# Fitting a nanobody to a surface of mixed chemistry

How can one binder cover a stretch of oily, largely helical surface while also accommodating the charged side chains around it? Burying nonpolar groups is generally favorable, but burying a charge without a partner is costly. This is the problem posed by our target, an aminoglycoside phosphotransferase domain-containing protein from Penicillium.

Target sequence: MTKFSSIAENLPDESVREMNFLDSSFFKEPSKSLPTPAQVRALSTDIHANPQPQPVVFEECEVFVKFGPYVTVAEAQCLWMIKRTFGNEIPVPEIFGWRVDEENYVFLYMELIQGQTLQDGWNELDS

Starting nanobody: QVQLQESGGGLVQPGGSLRLSCAASGSVSGPNIMGWYRQAPGKQREPVAISIRGDITKYAEPVKGRFTISRDNAQNKVYLQMNSLKPEDTAVYYCWLFEFDTLRGSWGQGTQVTVSS

In silico complex, binder last:
């Protein structure tokens, strides 16, 4: 059985506005909930003033949140597929879910990867 | 921000061939994945083929043996050679890029492929 073909047939439904990947490591504890879009935006610059905000880190629950008007659910689908296909062979973060808020901005919730910057950390992993 | 531009789509007869190209504009540095997804009318977007660093390729089951993904790293392009085309291959084909350095996924605008008599 090829992992890619099986995973490709079951991509997460992009029309869902509140996605939780219940089989991900974050939801091993069923009482956990992802930070809300409002909580994320409260820790960041106003999207309307800066449409490419820096990602927000919630260290207590170890979640990294990428969001903004140019972020898409398709990015989450791709991370999901890569992780299920390749596991730890490719150093991508595990995706936990997504939210689409009332202004249709997308929030991607993923594993917090330890590193100096995302770019520096991933450059080192490639070697 | 990287921008992706697909080309090479069109109308082709069943059994025919097309070669899709995707060029990345902007700076693409470091390890990345490029690939192709497609969306037929009334269906969800589905993966077609992925090239990881140019040395690992994966294909969706319906296209195995008919489609070949390849890369030109010097020009930052990815190609999809599509042979033995069938009407069910009719879709908008999207190029996709994931950059490990920034954890960014990018989609192209899509190119229409229509397989019809």
């Amino acid at each position: 059985m090829t992992k890619f073909s099986s995973i490709a047939e079951n991509l997460p439904d992009e029309s869902v506005r509140e996605m939780n990947f219940l089989d991900s490591s974050f939801f091993k504890e069923p009482s956990k909930s992802l930070p809300t879009p409002a909580q994320v935006r409260a820790l960041s610059t106003d999207i309307h003033a800066n449409p490419q905000p820096q990602p927000v880190v919630f260290e207590e629950c170890e979640v990294f949140v990428k969001f903004g008007p140019y972020v898409t659910v398709a990015e989450a689908q791709c991370l999901w597929m890569i992780k299920r296909t390749f596991g730890n062979e490719i150093p991508v973060p595990e995706i936990f879910g997504w939210r689409v808020d009332e202004e249709n901005y997308v929030f991607l919730y993923m594993e917090l990867i330890q590193g100096q910057t995302l770019q520096d950390g991933w450059n080192e992993l490639d070697s | 921000q990287v921008q992706l531009q697909e080309s090479g789509g069109g109308l082709v007869q069943p059994g025919g061939s097309l070669r899709l190209s995707c060029a990345a504009s902007g700076s693409v540095s470091g390890p990345n994945i490029m690939g192709w997804y497609r969306q037929a009318p009334g269906k969800q977007r589905e993966p077609v083929a992925i090239s990881i660093r140019g040395d690992i390729t994966k294909y969706a089951e319906p296209v195995k043996g008919r489609f070949t993904i390849s890369r030109d790293n010097a020009q930052n392009k990815v190609y999809l050679q599509m042979n033995s085309l069938k009407p069910e291959d009719t879709a908008v084909y999207y190029c996709w890029l994931f950059e490990f350095d920034t954890l960014r996924g990018s989609w192209g605008q899509g190119t229409q492929v229509t397989v019809s008599s």

All structures and changes in binding here come from computational prediction, not measurement. Residues are numbered sequentially along each chain, not by an antibody scheme. Every mutation is in the binder and is made on the running best, initially the starting nanobody.

## 1. L103I

Leu103, in CDR3, rests against the target's Pro93 and hydrogen-bonds through its backbone to Lys66. Is the expected effect of L103I on affinity positive, negative, or null?

Prediction: Negative. The variant has no reliable pose, so its contacts cannot be read. Isoleucine branches next to the backbone, which might strain this loop. Leu103 stays.

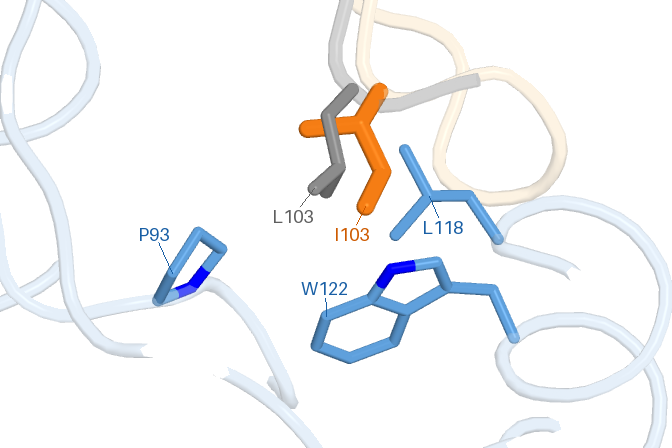
L103I overlaid on the earlier pose near target Pro93, Leu118 and Trp122, with the old side chain gray, the new one orange and target residues blue. The close-ups each come from a single predicted structure, whose polar contacts are dashed; a bond that most other predictions lack is treated as absent in the text.

## 2. D101T + R104Q

In CDR3, Asp101 grazes the target's Gln119, and Arg104 lies near the like-charged Lys66. Would the D101T + R104Q variant be expected to outcompete the running best for the target?

Prediction: Plausibly not; they look evenly matched. Thr101 still grazes Gln119, while Gln104 brushes the target's Lys66 and Glu75. The repulsion may cost little to begin with. Neither mutation is kept.

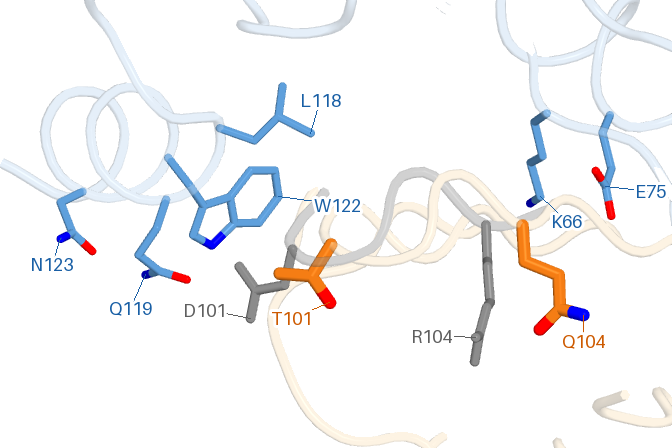
D101T + R104Q near target Lys66, Glu75 and Gln119.

## 3. K58M + F98W

Lys58 in CDR2 lies against the target's Phe86, and Phe98 in CDR3 against Leu79 and Val92. Is K58M + F98W predicted to weaken binding?

Prediction: Yes, it is. No dependable pose emerges. Tryptophan may be too bulky, or the lysine's charge may matter, but the pair cannot separate these explanations. Both are dropped.

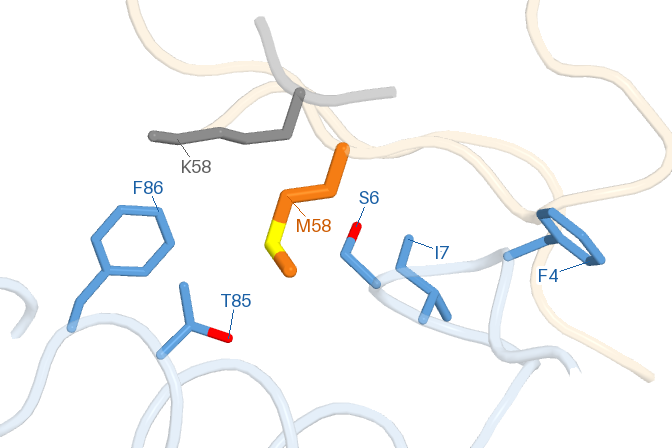
K58M near target Phe4, Thr85 and Phe86.

## 4. I56R

Ile56, in CDR2, has no consistent contact with the target. Is the modelled effect of I56R on affinity positive, negative, or null?

Prediction: Positive. The pose shifts, and Arg56 lightly touches the target's Phe86, Glu89, Ile90, Leu125 and Asp126. A long, positive side chain probably suits this mix of nonpolar and acidic residues. This variant becomes the running best.

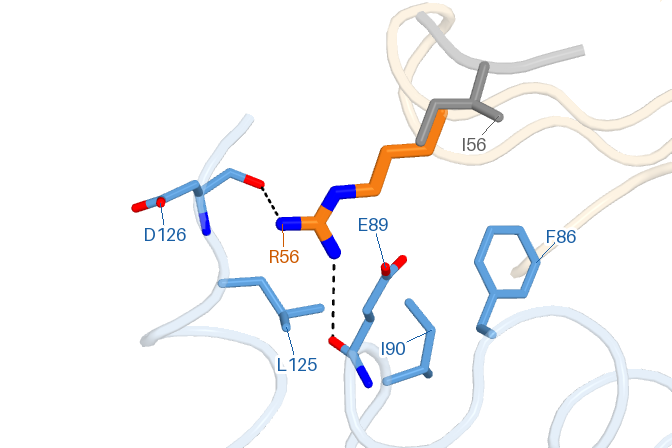
I56R near target Phe86, Glu89, Ile90, Leu125 and Asp126.

## 5. R53P + K58L

In CDR2, Arg53 leans on the target's Trp122, while Lys58 now meets Phe4, Thr85 and Phe86. Would R53P + K58L be expected to outcompete the running best?

Prediction: No, plausibly it would lose by a wide margin. The variant finds no trustworthy pose. Proline restricts the backbone, and the pair removes two long, positive side chains; either could be responsible. Both are discarded.

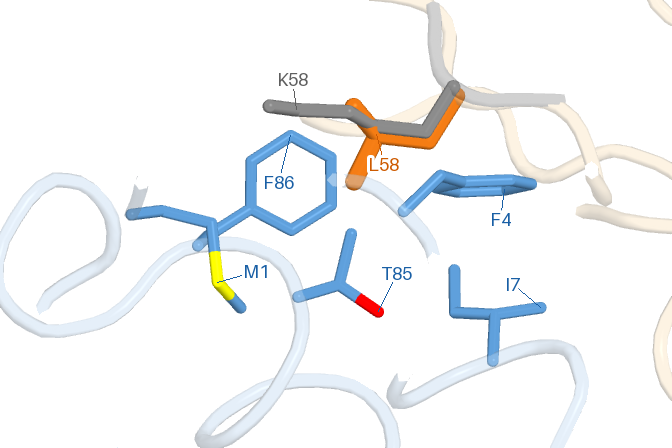
K58L overlaid on the earlier pose near target Phe4, Thr85 and Phe86.

## 6. K58Q + L103R

Lys58 keeps those contacts, and Leu103 touches the target's Pro93, Met110 and Leu118, with its backbone bonded to Lys66. Does K58Q + L103R weaken predicted binding?

Prediction: No, binding looks unaffected. Gln58 only skims the target's Phe4, Phe86 and Glu89. Arg103 keeps the backbone bond and meets Phe64, Met110 and Leu118, its hydrocarbon stem perhaps standing in for leucine. Neither mutation is adopted.

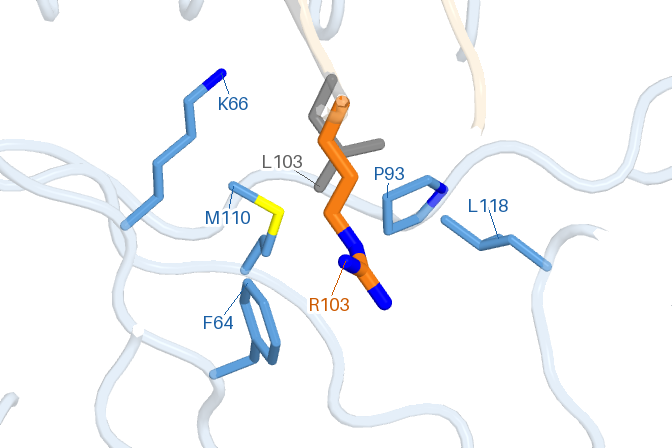
L103R near target Phe64, Lys66, Met110 and Leu118.

## 7. Y59N

Tyr59, in CDR2, makes no lasting target contact. Is the expected effect of Y59N on affinity positive, negative, or null?

Prediction: Null. Asn59 just reaches the target's Ser6 and Ile7, probably too peripherally to matter. Tyr59 stays.

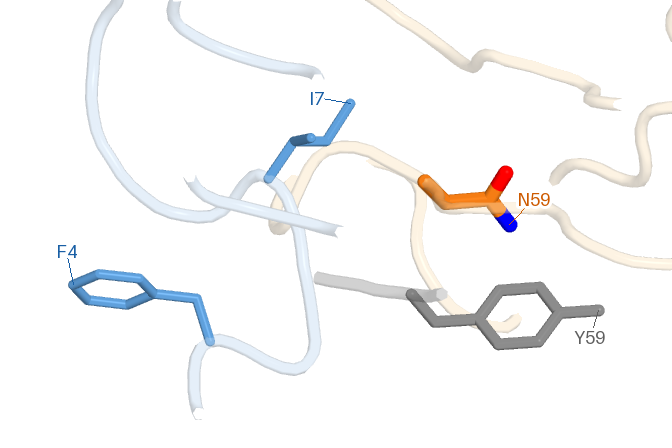
Y59N near target Phe4 and Ile7.

## 8. R56L

Arg56 sits loosely among the target's Phe86, Glu89, Ile90, Leu125 and Asp126. Would the R56L variant be expected to outcompete the running best?

Prediction: No, plausibly it would lose. Leu56 settles against Leu125, but the pose moves, and the binder's Thr102 and Leu103 lose their backbone bonds to the target's Lys66. Arginine outdoes both leucine and isoleucine here, suggesting that charge or reach matters. Arg56 stays.

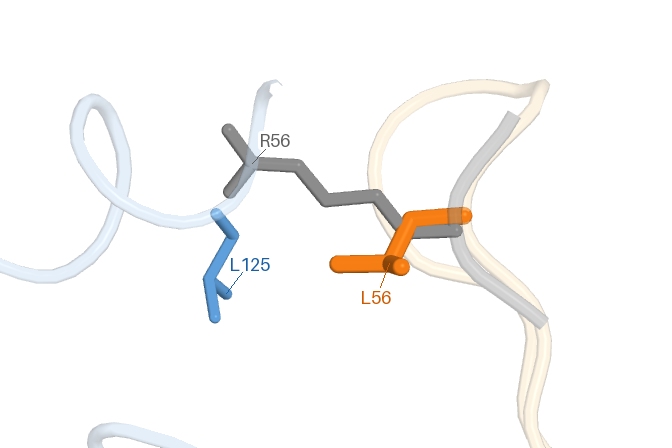
R56L near target Leu125, with the old binder overlaid on the new pose.

## 9. E99D + G105L

In CDR3, Glu99 has no stable target contact, and Gly105 grazes the target's Thr72, Glu75 and Cys78. Is E99D + G105L predicted to weaken binding?

Prediction: No, it is predicted to strengthen it. Leu105 fits against the target's Ala74, Glu75 and Cys78 and forms a backbone hydrogen bond to Glu75, while Asp99 remains unengaged. Filling space along this helix is the likelier explanation, although neither mutation is tested alone. Both enter the running best.

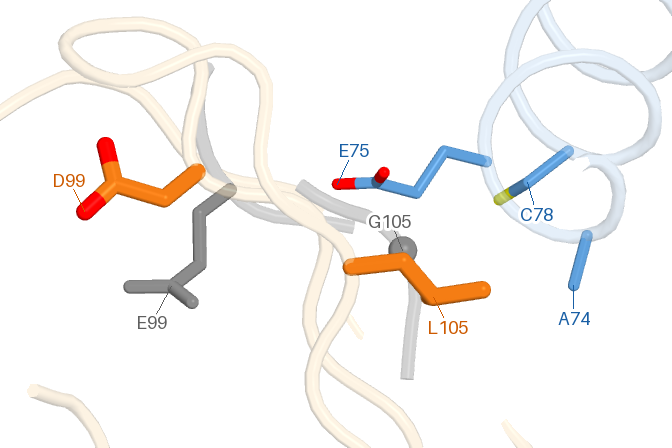
E99D + G105L near target Ala74, Glu75 and Cys78.

## 10. L105F

Leu105 now covers the target's Ala74, Glu75 and Cys78. Is the modelled effect of L105F on affinity positive, negative, or null?

Prediction: Negative. Phe105 reaches the target's Leu79 but gives up Ala74 and the bond to Glu75, and the binder's Tyr37 and Trp96 lose touch with target Met81. The rigid ring may be too large to seat well. Leu105 stays.

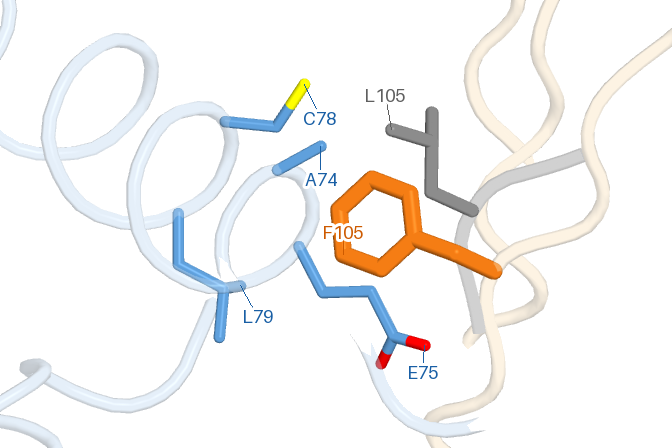
L105F near target Ala74, Glu75, Cys78 and Leu79.

## 11. L105R

Leu105 holds the same patch, including its backbone bond to the target's Glu75. Would L105R be expected to outcompete the running best?

Prediction: No, plausibly it would lose. Of those contacts, Arg105 retains only Cys78, and it forms no salt bridge with Glu75. Compact nonpolar shape seems to count for more here than opposite charge. Leucine is retained.

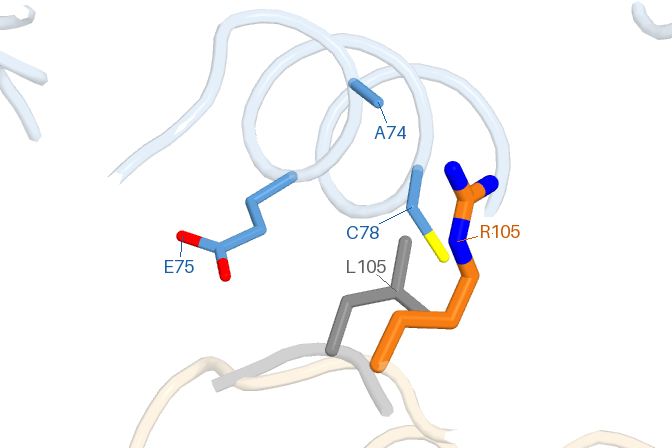
L105R near target Ala74, Glu75 and Cys78.

## 12. I52A

Ile52, in CDR2, presses against the target's Phe86, Ile90 and Trp122. Does I52A weaken predicted binding?

Prediction: No, it strengthens it greatly. Ala52 touches only Phe86, but its neighbors gain: the binder's Ile33 and Arg56 now pack against Phe86, and Arg53 against the target's Asp126. Isoleucine may have been propping the surfaces apart. This variant becomes the running best.

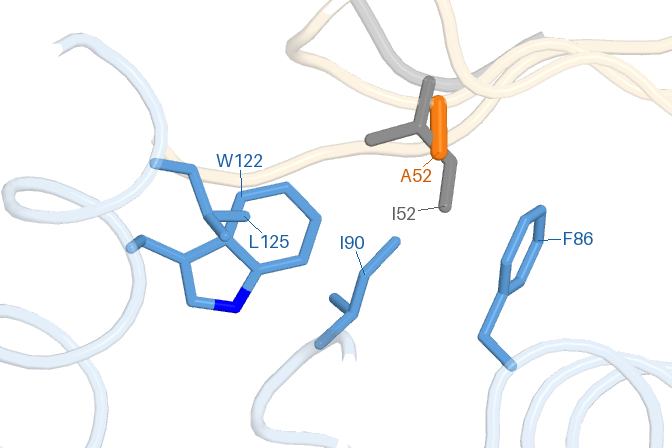
I52A near target Phe86, Ile90, Trp122 and Leu125.

## 13. I33H + F98Y

Ile33 in CDR1 contacts the target's Ile82, Phe86 and Trp122, while Phe98 contacts Glu75, Cys78, Leu79 and Ile82. Is the expected effect of I33H + F98Y on affinity positive, negative, or null?

Prediction: Strongly negative. In a shifted pose, His33 meets the target's Ile90 and Trp122, and Tyr98 meets Leu79, Val92 and Pro93. The binder's Arg45 loses its salt bridge to target Glu14. Both mutations bring polar groups to a mostly oily surface, so either could be at fault. Neither is kept.

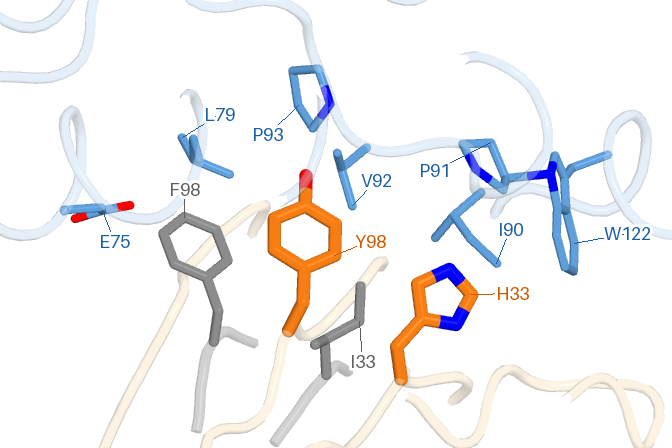
I33H + F98Y near target Leu79, Ile90, Val92, Pro93 and Trp122.

## 14. F98H

Phe98 spans the target's Glu75, Cys78, Leu79 and Ile82. Would the F98H variant be expected to outcompete the running best?

Prediction: No, plausibly it would lose. His98 keeps only Ile82, and the binder's Leu105 slips off target Ala74. A smaller, more polar ring probably covers this helix less well. Phe98 stays.

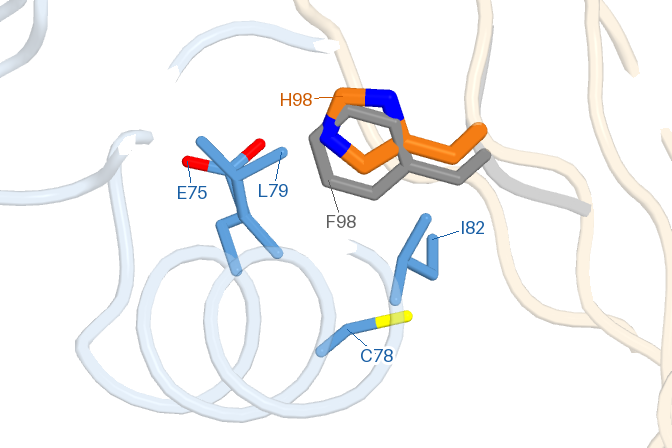
F98H near target Glu75, Cys78, Leu79 and Ile82.

## 15. Y59L

Tyr59 now brushes the target's Thr2, Phe4 and Ser5. Is Y59L predicted to weaken binding?

Prediction: No, binding looks unaffected. Leu59 makes the same faint contacts, again suggesting a tolerant edge position. The running best is unchanged.

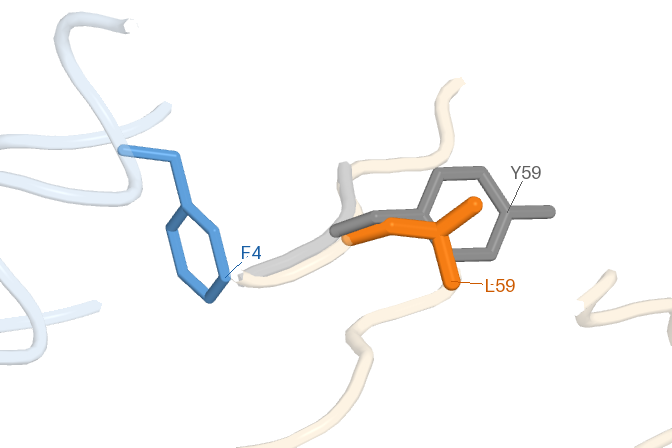
Y59L near target Phe4.

## 16. F98L + L103R

Phe98 lies along the target's helix from Glu75 to Ile82, and Leu103 touches Phe64 and Met110 while bonding to Lys66. Is the modelled effect of F98L + L103R on affinity positive, negative, or null?

Prediction: Strongly negative. Leu98 only grazes Leu79 and Ile82. Arg103 loses Met110 but keeps Phe64 and the Lys66 bond, adding a hydrogen bond to the backbone of target Ile113. Since Arg103 is tolerated in variant 6, suspicion falls on the lost ring, though neither mutation is isolated. Both are dropped.

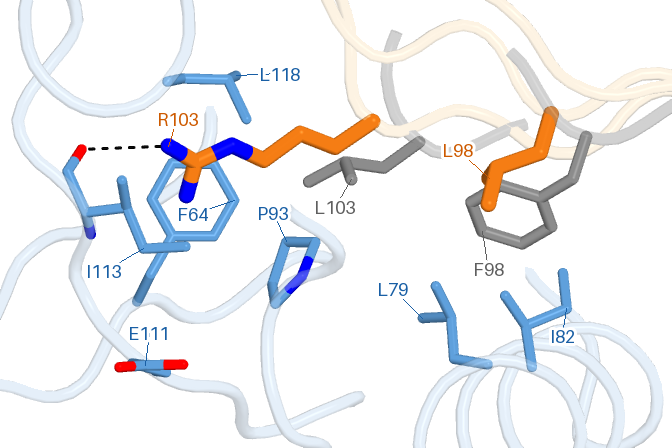
F98L + L103R near target Phe64, Leu79, Ile82 and Ile113.

## What this target wants from a binder

The best design overall is variant 12, carrying I52A + I56R + E99D + G105L. It is predicted to bind far better than the starting nanobody, with a confidently modelled interface.

Final sequence: QVQLQESGGGLVQPGGSLRLSCAASGSVSGPNIMGWYRQAPGKQREPVAISARGDRTKYAEPVKGRFTISRDNAQNKVYLQMNSLKPEDTAVYYCWLFDFDTLRLSWGQGTQVTVSS

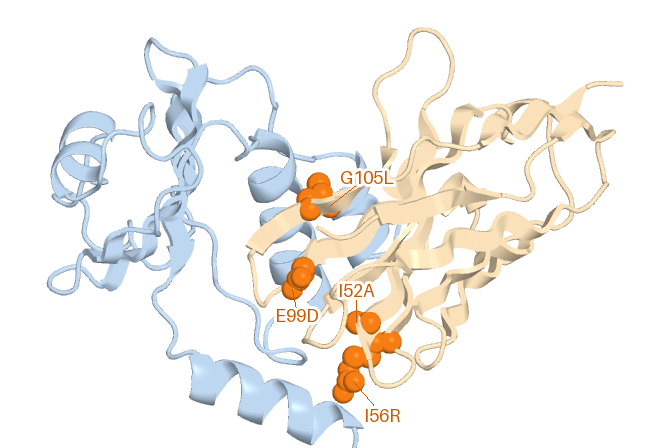
The final complex, with the target pale blue, the binder pale orange and side chains that differ from the start as orange spheres.

The predictions favor a closely fitted nonpolar center. The binder's Ile33, Trp96, Phe98 and Phe100 surround the target's Ile82 and extend over Cys78, Leu79, Phe86 and Trp122. Binder position 98 does best with phenylalanine, position 105 with leucine, and position 52 with a small alanine that appears to let its neighbors close in.

At the rim, they favor long, positive side chains facing acids. In the final model, the binder's Arg45, Arg53 and Arg56 form salt bridges with the target's Glu14, Asp126 and Glu89, respectively, although only Arg56 is tested alone. Backbone hydrogen bonds from binder residues 102 and 103 to target Lys66, and from 105 to Glu75, appear to anchor CDR3. Position 59 seems to matter little.

The predictions argue against isoleucine at binder positions 52 and 103, leucine or isoleucine at 56, histidine at 98, and phenylalanine or arginine at 105. Other replacements at 98, histidine at 33, proline at 53 and nonpolar residues at 58 also deserve caution, but they fare poorly only as members of pairs, so their individual effects remain uncertain.